User: An arginine on a helix, with acidic residues nearby, marks this site on NSFL1 cofactor p47. How does the starting nanobody meet it?

Target sequence: MCSILFSTAPQVLNTSSPAQQAENEAKASSSILINEAEPTTNIQIRLADGGRLVQKFNHSHRISDIRLFIVDARPAMAATSFVLMTTFPNKELADENQTLKEANLLNAVIVQRLT

Starting nanobody: EVQLVESGGGLVQPGGSLRLSCAASGRTDSLGVMAWFRQAPGQEREFVAGIYWHNGRTLYADSVRGRFTNSRDNSKNTLYLQMNSLRAEDTAVYYCAAAEPGRSFRGFVPSSFKYWGQGTLVTVSS

The two are predicted to dock like this:
Amino acid sequence: MCSILFSTAPQVLNTSSPAQQAENEAKASSSILINEAEPTTNIQIRLADGGRLVQKFNHSHRISDIRLFIVDARPAMAATSFVLMTTFPNKELADENQTLKEANLLNAVIVQRLT
Amino acid sequence: EVQLVESGGGLVQPGGSLRLSCAASGRTDSLGVMAWFRQAPGQEREFVAGIYWHNGRTLYADSVRGRFTNSRDNSKNTLYLQMNSLRAEDTAVYYCAAAEPGRSFRGFVPSSFKYWGQGTLVTVSS
Repeated sequence: MCSILFSTAPQVLNTSSPAQQAENEAKASSSILINEAEPTTNIQIRLADGGRLVQKFNHSHRISDIRLFIVDARPAMAATSFVLMTTFPNKELADENQTLKEANLLNAVIVQRLT
Repeated sequence: EVQLVESGGGLVQPGGSLRLSCAASGRTDSLGVMAWFRQAPGQEREFVAGIYWHNGRTLYADSVRGRFTNSRDNSKNTLYLQMNSLRAEDTAVYYCAAAEPGRSFRGFVPSSFKYWGQGTLVTVSS
């Protein structure tokens, strides 16, 4: 039970040029404030449009920070319904106020699924 | 139980400004995500601006980005929407909404929000 259950071609999401998309992704990365004195982790994010991003977070960042990162990287997603899923097991991350450590998401792969 | 009360709507000329307020009362220790939606006659509610309460990060619909600013006052549990450079298409009833923390949040769509205010009318007309 893996990403095949979530694989559909993105249909509504990508309205940006490649240059604008790269700028948005750089802005998203710079908006994540890392405290290097505290534990960090890398999260792989598989976007609904097929994009794949890897971003560093603190263990104390929350799942909502991943959603914010996605919206910064893809601004059209702000008003689009989607959930964040793990990939093994396939599970919806419903409580986005949890920290990455509390949710057992250290070094995880997170999938954006349109709903 | 959270109650939301909007205020600050009114009539304004194109190019003008208004500031909306949304006062939250009740169990405000459970606020997580708040947003402004709007509804024009004959239309569905559409997302305008959102805020994550814990870190103050804001998001905007493309149609208002650069013109509207979402902000909060934690001491008063109040969400503000500063609306500048108003246009006729901004005419709508503006609603404040709050999601419950720890509940499934699917983005800034109406179904994600449990608590809603009564709305405040904004009319932009010459």

Expert: All structures and outcomes here are computed predictions, untested by experiment. That arginine is the target's Arg67, and the binder's Phe105 in CDR3 rests against it and makes a backbone hydrogen bond to it. The binder's Arg106 pairs backbones with target Phe82, while CDR2 covers the target from Arg62 to Asp72.

User: What do R57Y and F105L do together?

Expert: Predicted affinity is far lower. In the parent sequence, Arg57 of CDR2 lies against target Leu68 and forms a salt bridge with Asp72, which tyrosine cannot do. Leucine also removes the ring beside target Arg67. Either change could be responsible, and the design has no reliable pose to inspect.

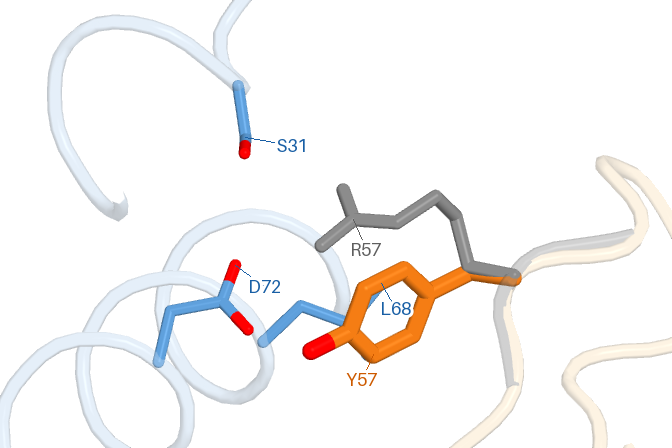
R57Y is overlaid on the earlier design's pose, with the old side chain gray, the new one orange and target Ser31, Leu68 and Asp72 blue. In every panel, a dashed line is a polar contact in that particular model; a bond that most other predictions lack is treated as absent in the text.

User: And R57H with F105E?

Expert: This design is far inferior by the score, and it cannot be placed confidently. Histidine is mostly neutral, so it probably makes a poor partner for target Asp72. Glutamate could in principle pair with target Arg67, but it lacks phenylalanine's broad face. The parent sequence stays.

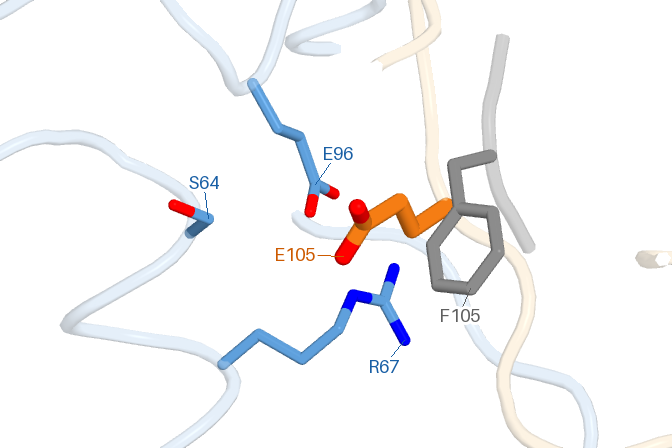
F105E is shown with target Ser64, Arg67 and Glu96.

User: What about G32F in CDR1?

Expert: It is a predicted gain and enters the parent sequence. Glycine makes no lasting contact, whereas phenylalanine reaches target Ser64, Glu96 and Asn97, apparently filling unused space. Elsewhere, the binder's Leu59 trades target Leu68 for Ala78.

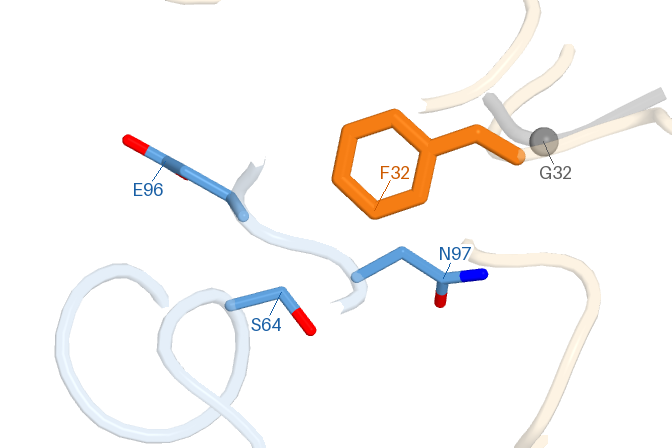
G32F is shown with target Ser64, Glu96 and Asn97.

User: How does R103H fare?

Expert: Predicted affinity is about the same, so the change is not kept. Both side chains at this CDR3 position only graze target Ala94, suggesting that the charge contributes little.

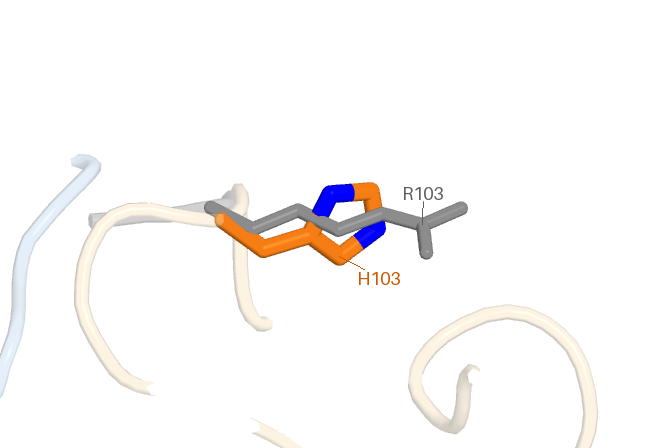
R103H is shown with no target residue near enough to draw.

User: What happens with P101E and G107H?

Expert: The design is much less likely to bind, by the model, and has no dependable pose. In the parent sequence, Pro101 touches target Asn97, and Gly107 brushes target Arg67 and Phe82. Proline restricts the backbone and glycine permits tight turns, so replacing either may distort CDR3. Both original residues stay.

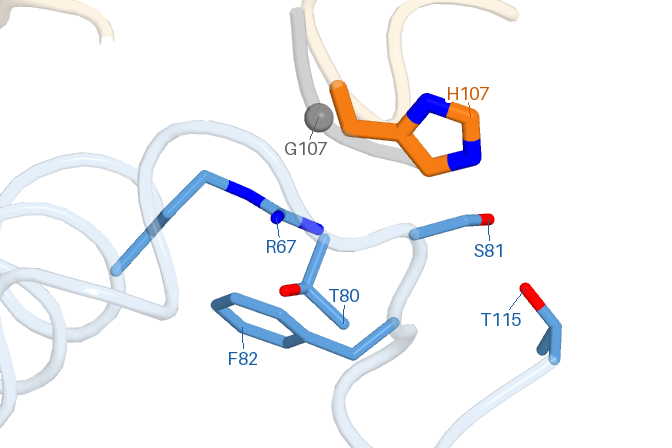
G107H is shown with target Arg67, Thr80, Ser81, Phe82 and Thr115.

User: And H54Y in CDR2?

Expert: Predicted affinity is higher, and the change is carried forward. Histidine touches only target Arg62. Tyrosine keeps that contact and extends to target Ser64 and Asp65, packing against both and hydrogen bonding to them. Its longer reach and polar tip seem to suit this patch. The binder's Leu59 also returns from target Ala78 to Leu68.

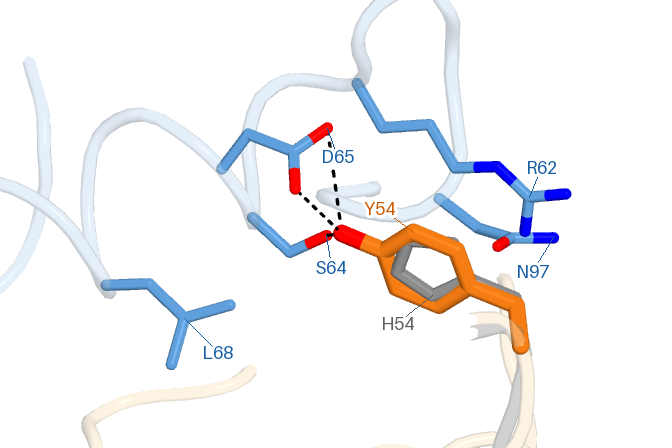
H54Y is shown with target Arg62, Ser64, Asp65, Leu68 and Asn97.

User: What comes of L59V with S104R?

Expert: The pair is superior by the score, and both join the parent sequence. In CDR3, serine's hydrogen bond to target Glu92 gives way to arginine's packing and salt bridge, while the binder's Arg106 loses its own bridge to that glutamate. In CDR2, Val59 meets target Ala78 instead of Leu68 and Val71. The new charge pairing may help, but neither change is tested alone.

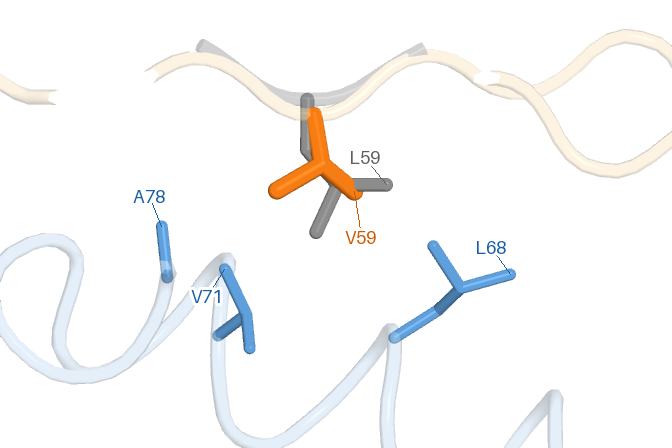
L59V is shown with target Leu68, Val71 and Ala78.

User: How about Y54W and G102Y?

Expert: They bring a large predicted loss and are dropped. Tryptophan still covers target Arg62 and Ser64 but lacks tyrosine's hydrogen bonds, and the binder's Asn55 loses its bond to target Asp65. In CDR3, the backbone bond from Gly102 to target Asp95 disappears, and Tyr102 finds no stable partner. New links from binder Arg106 to target Arg67 and Glu92, and from binder Phe108 to target Ala78, evidently do not compensate.

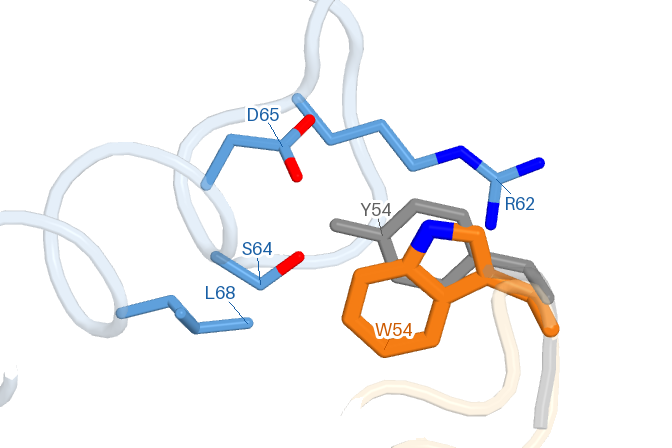
Y54W is shown with target Arg62, Ser64, Asp65 and Leu68.

User: What does D29S do?

Expert: The design is level by the score, so the parent sequence keeps Asp29. Neither residue at this CDR1 position holds a contact with the target.

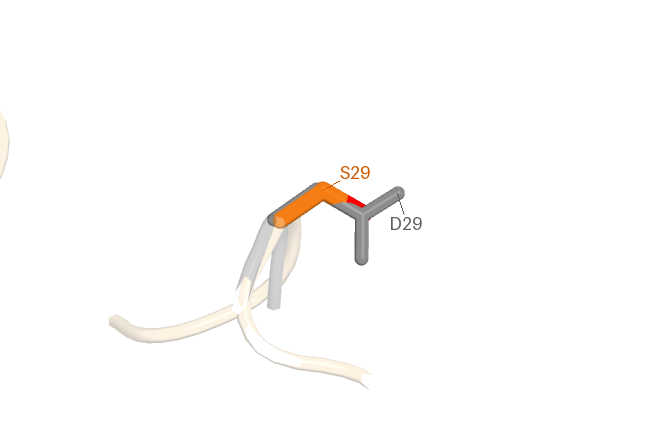
D29S is shown with no target residue within drawing range.

User: And F32Y with Y54H?

Expert: Predicted affinity is much lower, and neither is kept. The binder's Tyr32 retains target Ser64 and Asn97 but loses Glu96. Its His54 falls back to target Arg62 alone, giving up the bonds to Ser64 and Asp65. Undoing the earlier gain at 54 probably costs something, so the share due to Tyr32 is unclear.

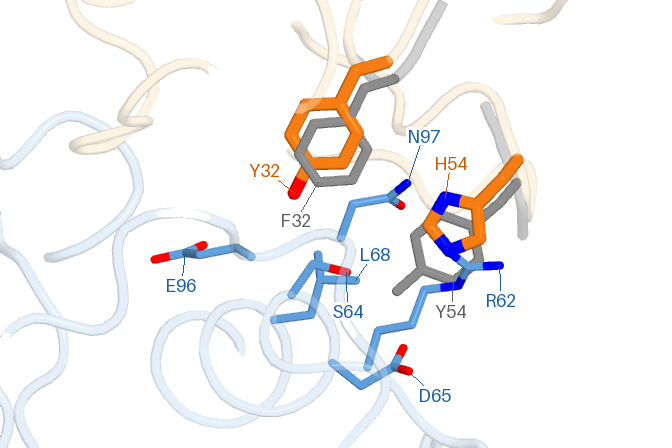
Y54H and F32Y are shown with target Arg62, Ser64, Asp65, Leu68, Glu96 and Asn97.

User: What follows from F32K and Y52I?

Expert: By the model, this design is far less likely to bind, so the parent sequence stands. The binder's Lys32 keeps target Asn97, loses Ser64 and Glu96, and puts a positive charge near Arg62, which may repel it. In CDR2, Ile52 touches target Ser64 and Leu68 as tyrosine does. The surrounding contacts also shift: binder Arg57 gains bonds to target Asp65, and binder Val59 moves from target Ala78 to Val71. However, binder Tyr54 loses its bond to target Ser64, and binder Pro101 leaves target Asn97.

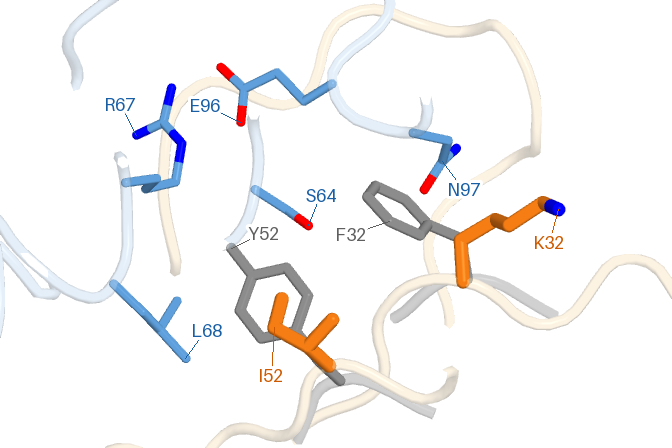
Y52I and F32K are shown with target Ser64, Arg67, Leu68, Glu96 and Asn97.

User: What about Y54D with R103L?

Expert: It is far inferior by the score and is set aside. Aspartate forms a salt bridge with target Arg62 but gives up tyrosine's packing and hydrogen bonds. The binder's Leu103 only skims target Ala94, as arginine does, and its Phe108 gains a backbone bond to target Ala78. Position 54 is the likelier cause, suggesting that a charge pair cannot replace the tyrosine.

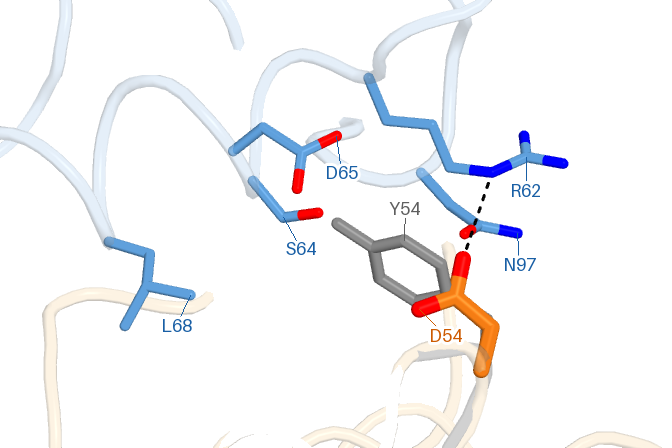
Y54D is shown with target Arg62, Ser64, Asp65, Leu68 and Asn97.

User: And Y54F alone?

Expert: The predicted loss is large, so tyrosine stays. Phenylalanine still lies against target Arg62, Ser64 and Asp65, but the hydrogen bonds to the latter two vanish. Only the hydroxyl differs, which points to those bonds as the reason tyrosine is favored.

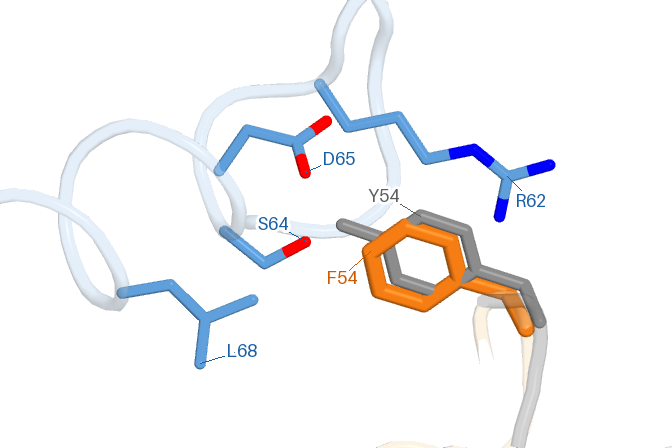
Y54F is shown with target Arg62, Ser64, Asp65 and Leu68.

User: How do Y52H and N55H fare?

Expert: Predicted affinity is far lower, and both are discarded. The binder's His52 keeps target Leu68 but loses Ser64. Its His55 preserves asparagine's bond to target Asp65 and adds contact with Leu68. Between them, however, binder Tyr54 loses its bond to Asp65, so the histidines may act partly by disturbing their neighbor.

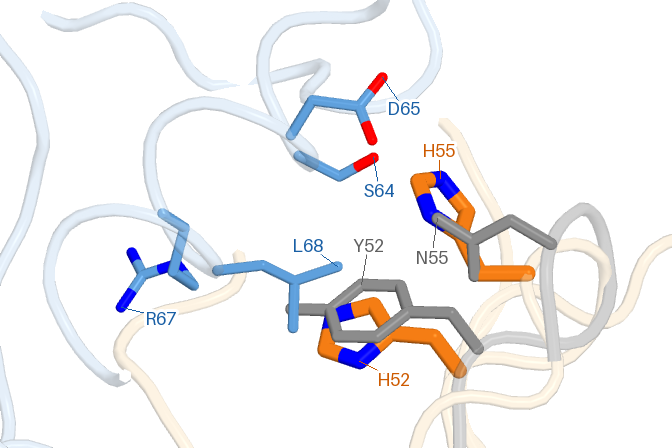
Y52H and N55H are shown with target Ser64, Asp65, Arg67 and Leu68.

User: What do F105Y and R106S do?

Expert: This design is more likely to bind, by the model, and becomes the parent sequence. The binder's Tyr105 still rests on target Arg67 and now reaches Glu96, with a backbone bond to Ala94 replacing the one to Arg67. Its Ser106 gives up contact with target Val83 but keeps the backbone pairing with Phe82, which evidently does not require arginine. The added contacts at 105 may explain the gain, though the two changes cannot be separated.

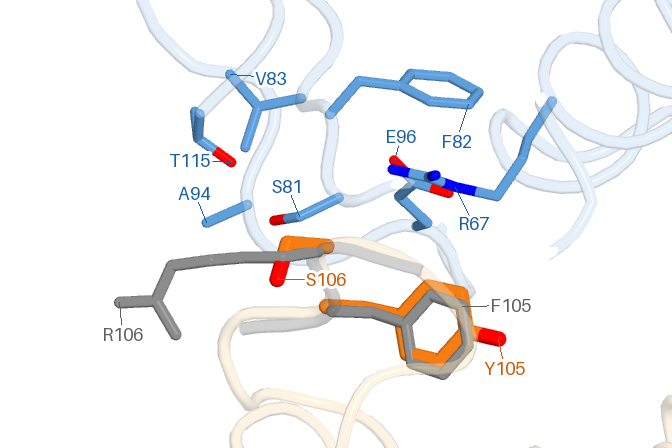
R106S and F105Y are shown with target residues including Arg67, Phe82, Val83, Ala94 and Glu96.

User: And F32I?

Expert: That is a large predicted loss, so phenylalanine remains. Isoleucine touches target Asn97 but misses Ser64 and Glu96, and the binder's Tyr105 also loses Glu96. A shorter, branched side chain seems unable to span the surface that the ring covers.

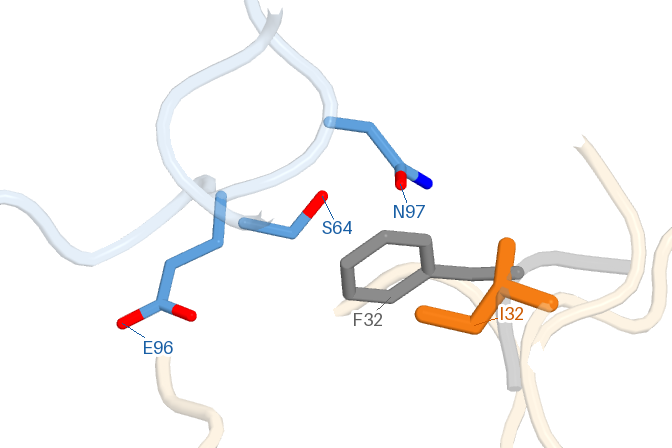
F32I is shown with target Ser64, Glu96 and Asn97.

User: What about V109T?

Expert: Predicted affinity is essentially unchanged, and valine stays. Both residues at this CDR3 position lean on target Ser81. They have similar shapes, and the hydroxyl adds no evident bond.

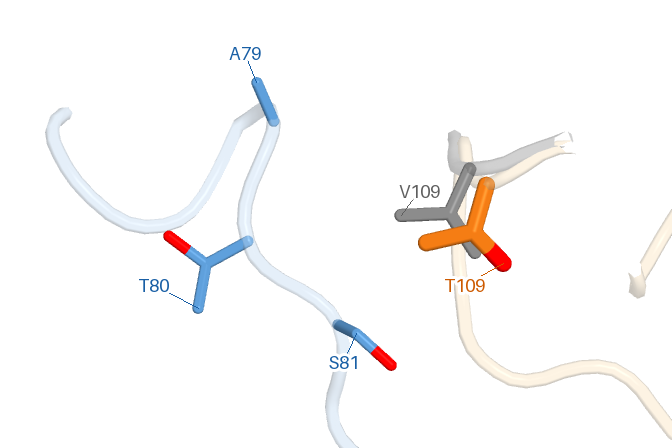
V109T is shown with target Ala79, Thr80 and Ser81.

User: Which design is best overall?

Expert: The one carrying G32F, H54Y, L59V, S104R, F105Y and R106S. It is far superior to the start by the score, and its interface is predicted with confidence.

Final sequence: EVQLVESGGGLVQPGGSLRLSCAASGRTDSLFVMAWFRQAPGQEREFVAGIYWYNGRTVYADSVRGRFTNSRDNSKNTLYLQMNSLRAEDTAVYYCAAAEPGRRYSGFVPSSFKYWGQGTLVTVSS

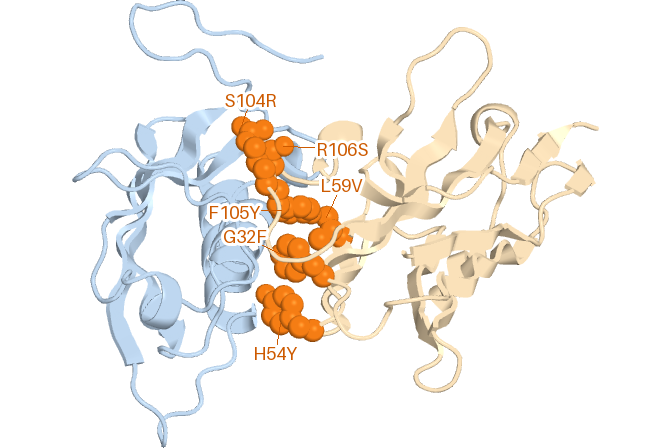
The whole final complex is shown with the target pale blue, the binder pale orange and the side chains that differ from the start as orange spheres.

User: What does this target want from a binder?

Expert: The predictions most clearly favor two aromatic residues on the binder: Phe32, spanning target Ser64, Glu96 and Asn97, and Tyr54, hydrogen bonding to target Ser64 and Asp65. Single changes support both.

Paired changes give less direct support for binder Arg104 at target Glu92, binder Tyr105 at target Arg67 and Glu96, and binder Val59 at target Ala78. They also favor keeping the binder's Tyr52, Asn55 and Arg57 along the target helix, and its Pro101, Gly102 and Gly107 in CDR3. Binder position 106 pairs with target Phe82 through its backbone, so a small side chain can serve there. The single changes tried at binder positions 29, 103 and 109 make little difference.

The predictions argue against losing the hydroxyl at binder position 54, replacing the ring at 32 with a branched or positively charged side chain, or removing the charge at 57 together with the ring at 105.